Substitutions in an antibody Fv against a bacterial DUF1059 domain-containing protein

Target, the DUF1059 domain-containing protein (residues unprefixed): MARQYIDCREFPSDSRCTVAISADSQEELMEAAVQHAVAVHGAKDTLEFREEVRRSMHAGTPPLKVA

Starting Fv (heavy chain H: and light chain L:, each numbered sequentially): VH: EVQLQQSGTVLARPGASVKMSCKASGYGSTDFFAHWVKQRPGQGLEWIGTIYVYTGETSYNQKFKGKAKLTAVTSASTAYMEVSSLTNEDSAVYYCTRRVPFGLIGFAYWGQGTSVTVSS VL: DVLMTQTPLSLPVSLGDQASISCRSSQSLVNSYGFNYLEWYLQKPGQSPKLLIYKASNRFSGVPDRFSGSGSGTDFTLKISRVEAEDLGVYYCFQDADGYTFGGGTKLEIK

Predicted complex (target, then binder):
Amino acid sequence: MARQYIDCREFPSDSRCTVAISADSQEELMEAAVQHAVAVHGAKDTLEFREEVRRSMHAGTPPLKVA
Amino acid sequence: EVQLQQSGTVLARPGASVKMSCKASGYGSTDFFAHWVKQRPGQGLEWIGTIYVYTGETSYNQKFKGKAKLTAVTSASTAYMEVSSLTNEDSAVYYCTRRVPFGLIGFAYWGQGTSVTVSS
Amino acid sequence: DVLMTQTPLSLPVSLGDQASISCRSSQSLVNSYGFNYLEWYLQKPGQSPKLLIYKASNRFSGVPDRFSGSGSGTDFTLKISRVEAEDLGVYYCFQDADGYTFGGGTKLEIK
């Protein structure tokens, strides 16, 4: 079991989103991240988008500040 | 920084095929979607298709199925497009391009284009 | 297929003028969350296209604030408040709500 996270602070955004999402499974993390991106950022739930989300997953816990 | 470098100008005869390349550098150079766009002289832009360089999975504009074939070599960070059975209508500049980020913003990174001229 | 129609095809201007370019889609480009999947690109002579506006109204990084996009659904407008020589070229709208379609282009040129 490897905990992973996605962190909106790493991405350029016109909304200045500071959300970070963590989960113990990639499947849970993917679904949460996709739902957030669709509703908040206007993402389309496509294969292209999901592969980019997968690429952006990090092991561990989101840092307190973005480097 | 993200850059896309395309192969050079091609002069070809009708009925032949041409294979052109798009080499990526910068972050995500082995796991991105390369999109291809056609522009005939003095005309507008047409989306051809896309390939995920990491897996080789493709999606095509139906108009270009059978005409264009997209492939990739992940370790070389390079996408390829082969245009077959060339006619004068295939004479164009072909661009590769990449969306940023997550398709949320748009095609921000473009190659310089590959000019293909088909003549008898 | 989503058809994208731009008007005018050619737009002669004097430097310093305001310019307005229209794009209409055959289908709505807005989703239930209010996002419009409409982009604007500029292609200067001899260059690759450059992204100006995404999601109908958001300027891409480095794009001057004299460029603004507006509209929703099927009718969209790009405005340039004070045209400069570097703004000359062909403008394309683009949709990715359903497939990928560019408009036919609008050439911005000097009177």
């Amino acid at each position: 079991m490897a905990r992973q996270y996605i962190d909106c602070r790493e991405f350029p955004s016109d909304s200045r989103c500071t959300v970070a999402i963590s989960a113990d499974s990639q499947e849970e993390l993917m679904e949460a991240a996709v739902q957030h991106a669709v509703a908040v950022h206007g993402a389309k739930d496509t294969l292209e988008f999901r592969e980019e989300v997968r690429r952006s997953m990090h092991a561990g816990t989101p840092p307190l500040k973005v480097a | 920084e993200v850059q896309l470098q395309q192969s050079g100008t091609v002069l070809a005869r009708p009925g032949a095929s041409v294979k052109m390349s798009c080499k990526a550098s910068g972050y995500g150079s082995t796991d991105f979607f390369a999109h291809w766009v056609k522009q005939r002289p003095g005309q507008g832009l047409e989306w051809i298709g896309t390939i995920y360089v990491y897996t080789g999975e493709t999606s095509y504009n139906q108009k270009f199925k059978g005409k264009a074939k997209l492939t990739a070599v992940t370790s070389a960070s390079t996408a390829y497009m082969e245009v077959s059975s060339l006619t004068n209508e295939d004479s164009a500049v072909y661009y590769c391009t990449r969306r940023v980020p997550f398709g949320l913003i748009g095609f921000a990174y473009w190659g310089q284009g590959t000019s293909v001229t088909v003549s008898s | 297929d989503v058809l994208m129609t731009q008007t005018p095809l050619s737009l002669p201007v004097s430097l310093g003028d305001q310019a307005s370019i229209s794009c209409r889609s055959s289908q709505s480009l807005v989703n239930s969350y209010g996002f419009n999947y409409l982009e604007w690109y500029l292609q200067k002579p001899g260059q690759s296209p450059k992204l100006l506006i995404y999601k109908a109204s958001n300027r891409f990084s480095g794009v001057p604030d004299r460029f603004s996009g507006s509209g929703s659904g099927t009718d969209f407008t790009l405005k340039i408040s004070r045209v400069e020589a570097e703004d000359l070229g062909v403008y394309y709208c683009f949709q990715d709500a359903d497939g990928y379609t560019f408009g036919g282009g609008t050439k911005l040129e000097i009177k």

All structures and outcomes here were computed, and none rests on a binding measurement.

1. With H:His35 to Tyr and H:Phe102 to Leu, the candidate ranked better than the starting design and became the baseline. In CDR-H1, the tyrosine hydrogen-bonded to target Glu48, which histidine had only grazed. In CDR-H3, leucine kept phenylalanine's packing against Phe11, Phe49, Glu52 and Val53, a largely hydrophobic patch. Either substitution could explain the gain.

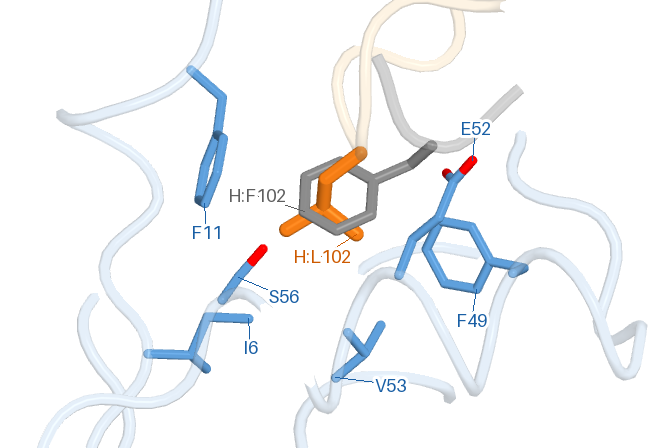
H:Phe102 to Leu near Phe11, Phe49, Glu52 and Val53, with the old side chain gray, the new one orange and target residues blue. These views use one predicted model apiece and draw its polar contacts as dashes; only those that persist from model to model count as bonds in the text.

2. H:Tyr52 to Leu and H:Leu102 to Glu lowered predicted affinity. Position 52, in CDR-H2, lost its hydrogen bond to Glu51. The new glutamate left the hydrophobic patch and lay against Glu48 and Glu52, probably poor neighbours for another acid.

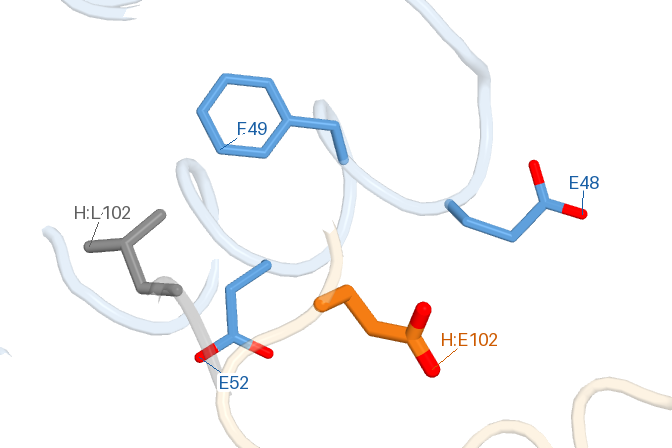
H:Leu102 to Glu near Glu48, Phe49 and Glu52, with the old binder laid onto the new pose.

3. H:Tyr52 to Asp and L:Tyr100 to His left computed binding about level, and the baseline stayed. The aspartate formed a salt bridge with Arg55, but sat near the like charge of Glu51, while H:Asp31 lost its own bridge to Arg55. These effects may have cancelled. L:His100 made no steady contact.

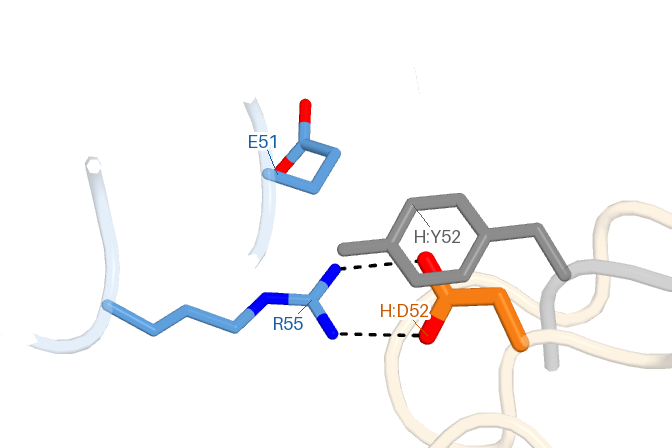
H:Tyr52 to Asp beside Glu51 and Arg55.

4. The candidate carrying H:Asp31 to Ser, H:Phe33 to Tyr, H:Tyr52 to Lys and L:Ala97 to Tyr ranked worse. Serine gave up the salt bridge to Arg55, and lysine placed a positive charge near that arginine, both plausible costs. H:Tyr33 still packed on Glu48, and L:Tyr97 added a backbone hydrogen bond to Lys44.

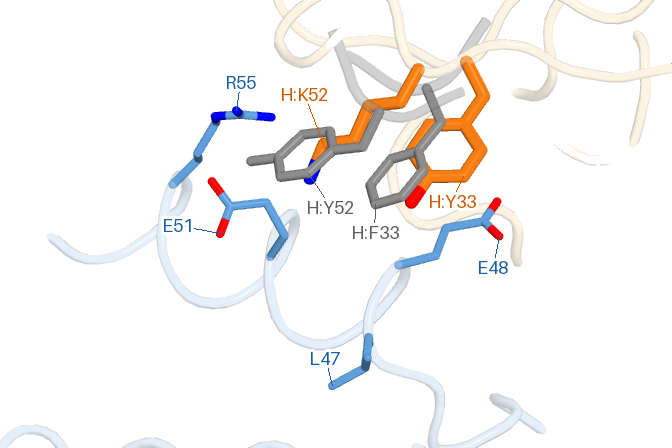
H:Phe33 to Tyr and H:Tyr52 to Lys near Leu47, Glu48, Glu51 and Arg55.

5. The modelled interaction got weaker with H:Val100 to Asp, H:Leu104 to Trp, L:Tyr33 to Trp and L:Tyr54 to Glu. H:Trp104 reached Phe11 and Phe49, but H:Leu102 lost Phe49 and Glu52, suggesting crowding by the large ring. H:Asp100 lost valine's packing on Pro12, L:Trp33 kept Ala39 but not Val38, and L:Glu54 had no lasting contact.

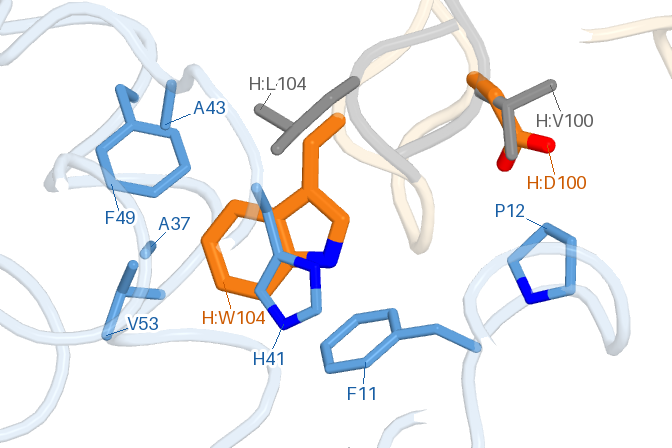
H:Leu104 to Trp and H:Val100 to Asp near Phe11, Pro12, Ala43 and Phe49.

6. H:Pro101 to Ser and L:Tyr33 to Asn gave a candidate expected to be a weaker binder. Serine gained a hydrogen bond to the Pro12 backbone, but H:Leu102 lost its bond to Glu52. In CDR-L1, the small, polar asparagine scarcely reached Val38 and Ala39, which the ring had covered.

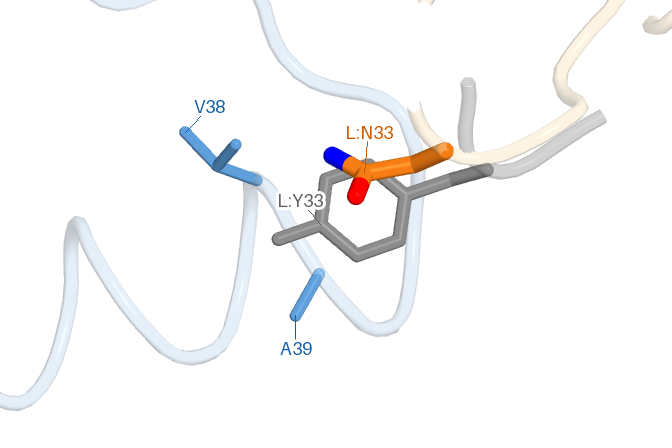
L:Tyr33 to Asn beside Val38 and Ala39.

7. Predicted affinity fell sharply with H:Asp31 to Asn, H:Tyr52 to His, H:Pro101 to Leu and H:Leu102 to Phe. The salt bridge to Arg55 and the hydrogen bond to Glu51 disappeared, and position 102 lost Val53 and its backbone bond to Glu52. New packing by H:Leu101 on Phe11 and Pro12 apparently could not compensate.

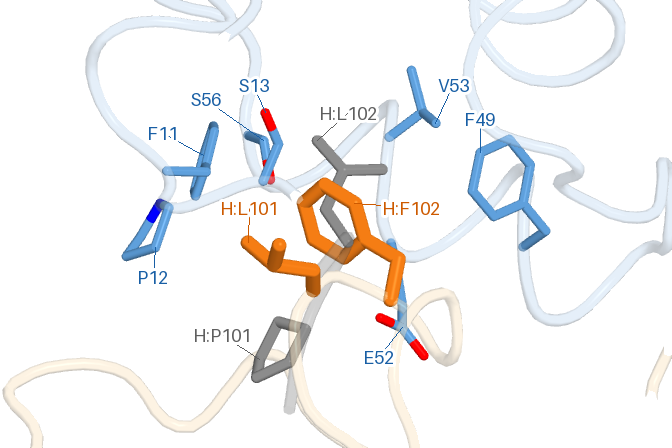
H:Leu102 to Phe and H:Pro101 to Leu near Phe11, Pro12, Phe49 and Glu52.

8. Computed binding went up with H:Asp31 to Ser, H:Tyr35 to His, H:Pro101 to Leu and L:Lys55 to Tyr, and all were carried forward. In CDR-L2, tyrosine kept lysine's packing on Gly42 and added hydrogen bonds to the backbone of His41 and Gly42. H:Leu101 packed on Glu48, Phe49 and Glu52, where proline had made little contact. H:Ser31 traded the salt bridge for hydrogen bonds to Glu51 and Arg55, and H:His35 kept the bond to Glu48. The serine and leucine had each appeared in poorer candidates, so context probably mattered.

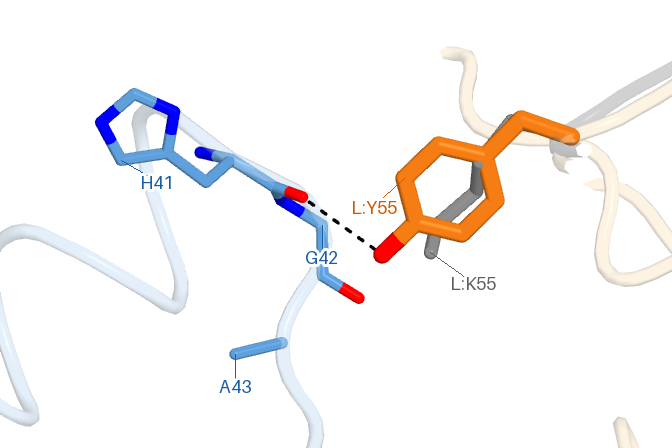
L:Lys55 to Tyr beside His41, Gly42 and Ala43.

9. H:Tyr52 to Thr and L:Tyr37 to His ranked far worse, and the complex could not be modelled reliably. In the baseline, H:Tyr52 had engaged Leu47 and Glu51, while L:Tyr37 had bonded to the Gly42 backbone and packed on Lys44. Shorter side chains may have lacked the reach.

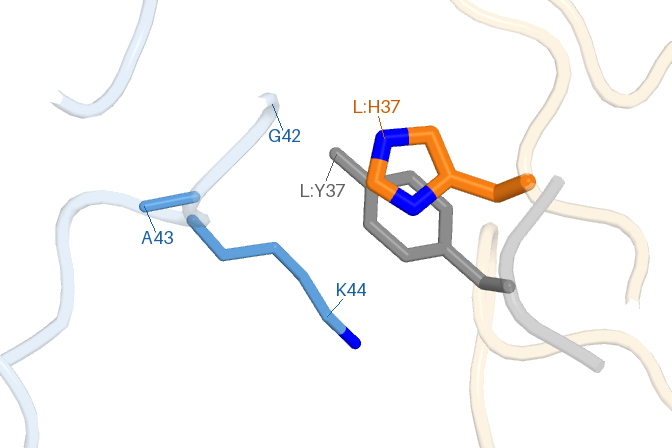
L:Tyr37 to His near Gly42, Ala43 and Lys44.

10. With H:Leu104 to Thr and L:Tyr37 to Thr, predicted affinity fell steeply and the binding geometry was uncertain. The replaced leucine had packed on Pro12. Loss of L:Tyr37, shared with the previous candidate, suggested that its grip on the Gly42 loop mattered, although it was never changed alone.

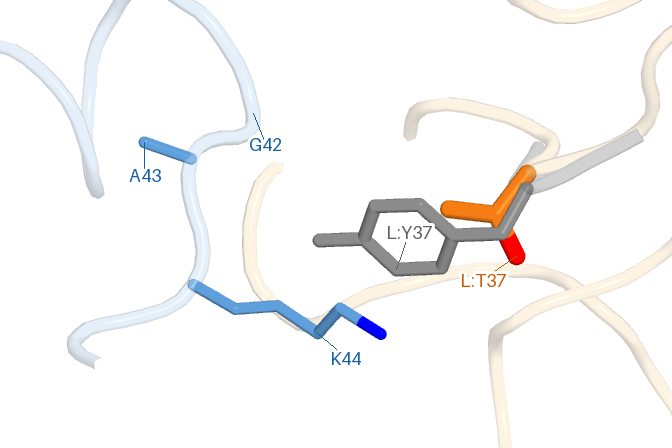
L:Tyr37 to Thr near Gly42, Ala43 and Lys44, with the variant laid onto the baseline's pose.

11. H:Arg98 to Phe and H:Leu101 to Met made the modelled interaction much weaker. Removing the arginine ended a like-charge approach to Arg55, yet the binder shifted, and H:Tyr27 and H:Ser31 lost hydrogen bonds to that residue. Methionine kept Glu52 but exchanged Glu48 and Phe49 for Phe11.

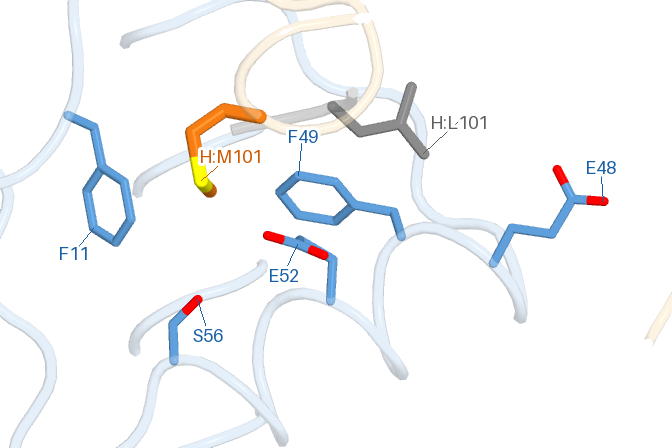
H:Leu101 to Met near Phe11, Glu48, Phe49 and Glu52.

12. Combining H:Arg98 to Ile, H:Leu101 to Val, L:Tyr33 to Ser and L:Tyr55 to Asp sent computed binding far down. No dependable pose emerged, leaving the cause unresolved. The candidate had shortened the leucine that met Phe49 and removed rings that lay against Val38, Ala39 and Gly42.

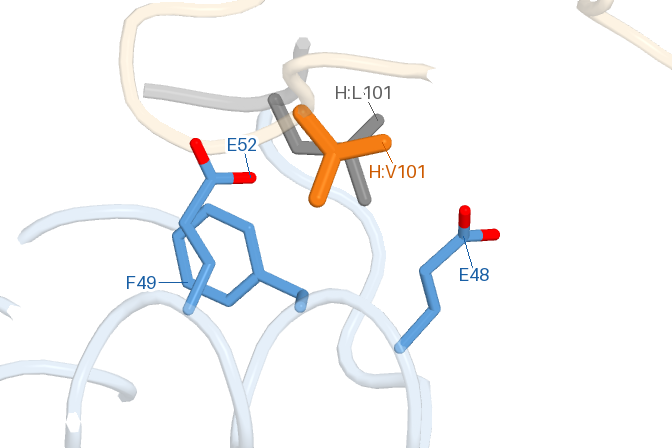
H:Leu101 to Val near Glu48, Phe49 and Glu52.

13. H:Tyr27 to Arg and H:Glu57 to Ala ranked about the same and were not retained. Despite its like charge, the arginine preserved tyrosine's packing on Arg55 and its hydrogen bond to that residue's backbone. H:Glu57 had only brushed Leu47, so alanine presumably cost little.

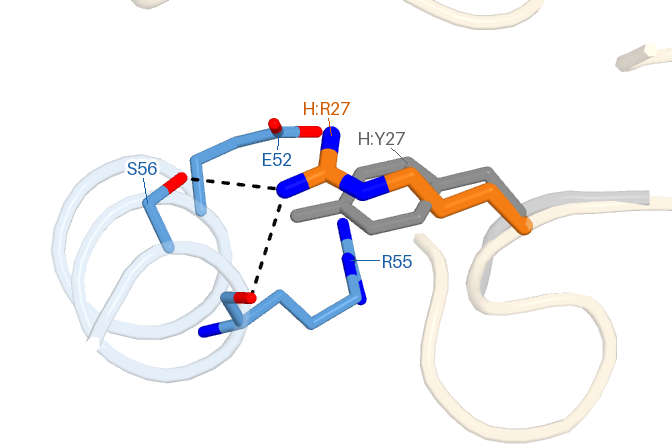
H:Tyr27 to Arg near Glu52, Arg55 and Ser56.

14. After H:Ser31 to Asp and H:Leu102 to Phe, the candidate was expected to bind more weakly. Aspartate restored the salt bridge to Arg55 but replaced a hydrogen bond to Glu51 with a like-charge approach. Phenylalanine extended its packing to Ile6 and Ser56, while H:Leu104 lost a backbone bond to Pro12. Broader contact did not ensure a better fit.

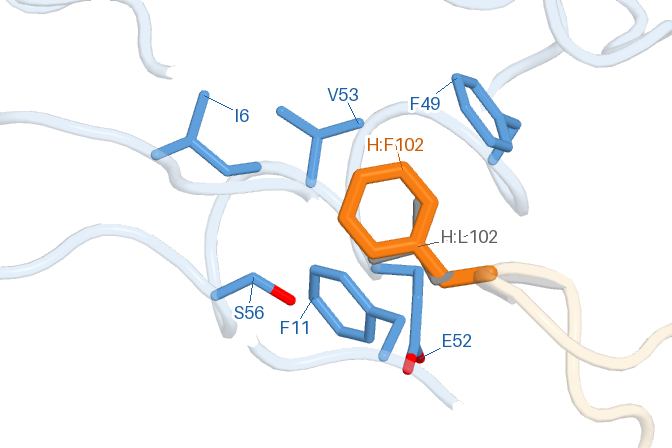
H:Leu102 to Phe among Ile6, Phe11, Phe49, Glu52, Val53 and Ser56.

15. Predicted affinity rose with H:Tyr52 to Phe and H:Ile105 to Asn, which made the new baseline. Phenylalanine kept the packing on Leu47 and Glu51 without the hydrogen bond, so the hydroxyl appeared dispensable. Neither residue at 105 held a steady target contact, and H:Leu104 lost Pro12. The contacts did not explain the gain.

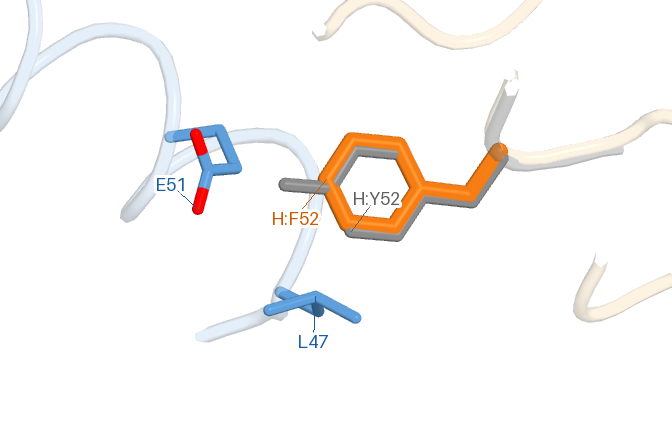
H:Tyr52 to Phe beside Leu47 and Glu51.

16. H:Ser31 to Asp, H:Phe52 to Tyr, H:Leu101 to Ser and H:Leu102 to Phe together ranked far worse. Serine lost all of leucine's contacts, and H:Tyr52 hardly met Leu47 or Glu51. H:Asp31 again bridged to Arg55 while facing Glu51, and H:Phe102 reached Ile6 but lost the backbone bond to Glu52.

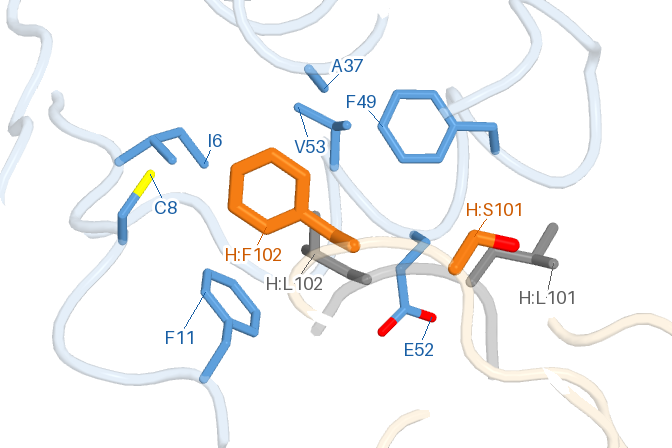
H:Leu102 to Phe and H:Leu101 to Ser near Ile6, Phe11, Phe49 and Glu52.

17. Computed binding went down with H:Phe52 to Tyr and H:Leu101 to Asn. Both side chains gained hydrogen bonds, to Glu51 and Glu52 respectively, but asparagine lost the packing on Glu48 and Phe49. Nonpolar contact seemed to be worth more here than the added bonds.

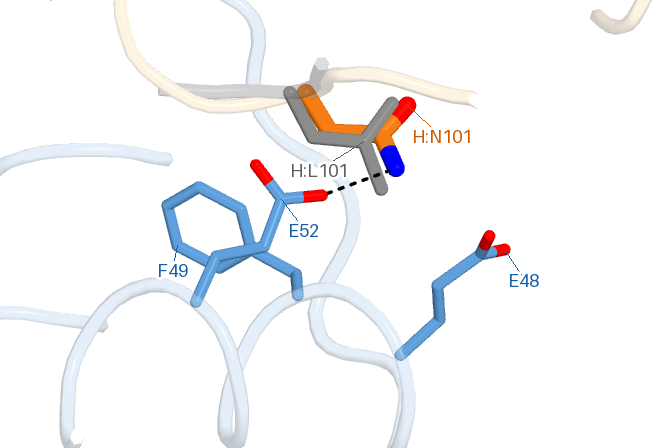
H:Leu101 to Asn near Glu48, Phe49 and Glu52.

18. H:Arg98 to Asn and L:Tyr100 to His weakened the modelled interaction. Neither new residue engaged the target steadily, and H:Tyr27 stopped packing on Arg55. Since the light-chain histidine had appeared in a neutral candidate, suspicion fell on the loss of H:Arg98, which may support the surrounding loops.

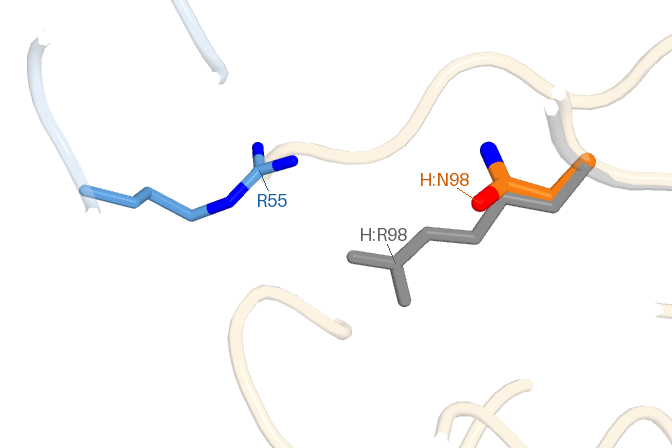
H:Arg98 to Asn near Arg55.

Candidate 15 was the best overall, ranking far better than the start with a confidently predicted interface. It carried H:Ser31, H:Phe52, H:Leu101, H:Leu102, H:Asn105 and L:Tyr55 as its differences from the starting Fv.

Final design: VH: EVQLQQSGTVLARPGASVKMSCKASGYGSTSFFAHWVKQRPGQGLEWIGTIFVYTGETSYNQKFKGKAKLTAVTSASTAYMEVSSLTNEDSAVYYCTRRVLLGLNGFAYWGQGTSVTVSS VL: DVLMTQTPLSLPVSLGDQASISCRSSQSLVNSYGFNYLEWYLQKPGQSPKLLIYYASNRFSGVPDRFSGSGSGTDFTLKISRVEAEDLGVYYCFQDADGYTFGGGTKLEIK

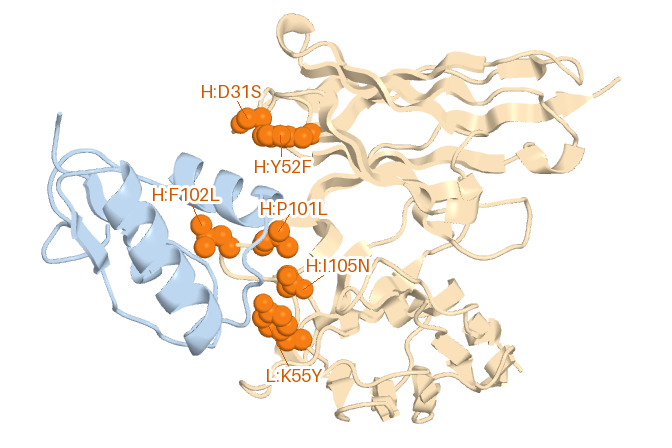
The whole final complex, with the target pale blue, the binder pale orange and side chains that differ from the start as orange spheres.

Against this target, the predictions favor leucines at H:101 and H:102, covering Phe49, Glu52 and the nearby Phe11 and Val53. Along the same target helix, they favor phenylalanines at H:33 and H:52 against Leu47, a hydrogen-bond donor at H:35 for Glu48, and a small, neutral serine at H:31 for Arg55. On the light chain, they favor aromatic rings at L:33 and L:35 over Val38 to Gly42, tyrosines at L:37 and L:55 to bond with the exposed loop backbone, and L:Asp96 opposite Lys44.

The predictions argue against polar side chains at H:101, glutamate or phenylalanine at H:102, shrinking the light-chain tyrosines that meet the target, and replacing H:Arg98 merely to relieve its like charge. Because substitutions were always combined, these preferences remain inferences.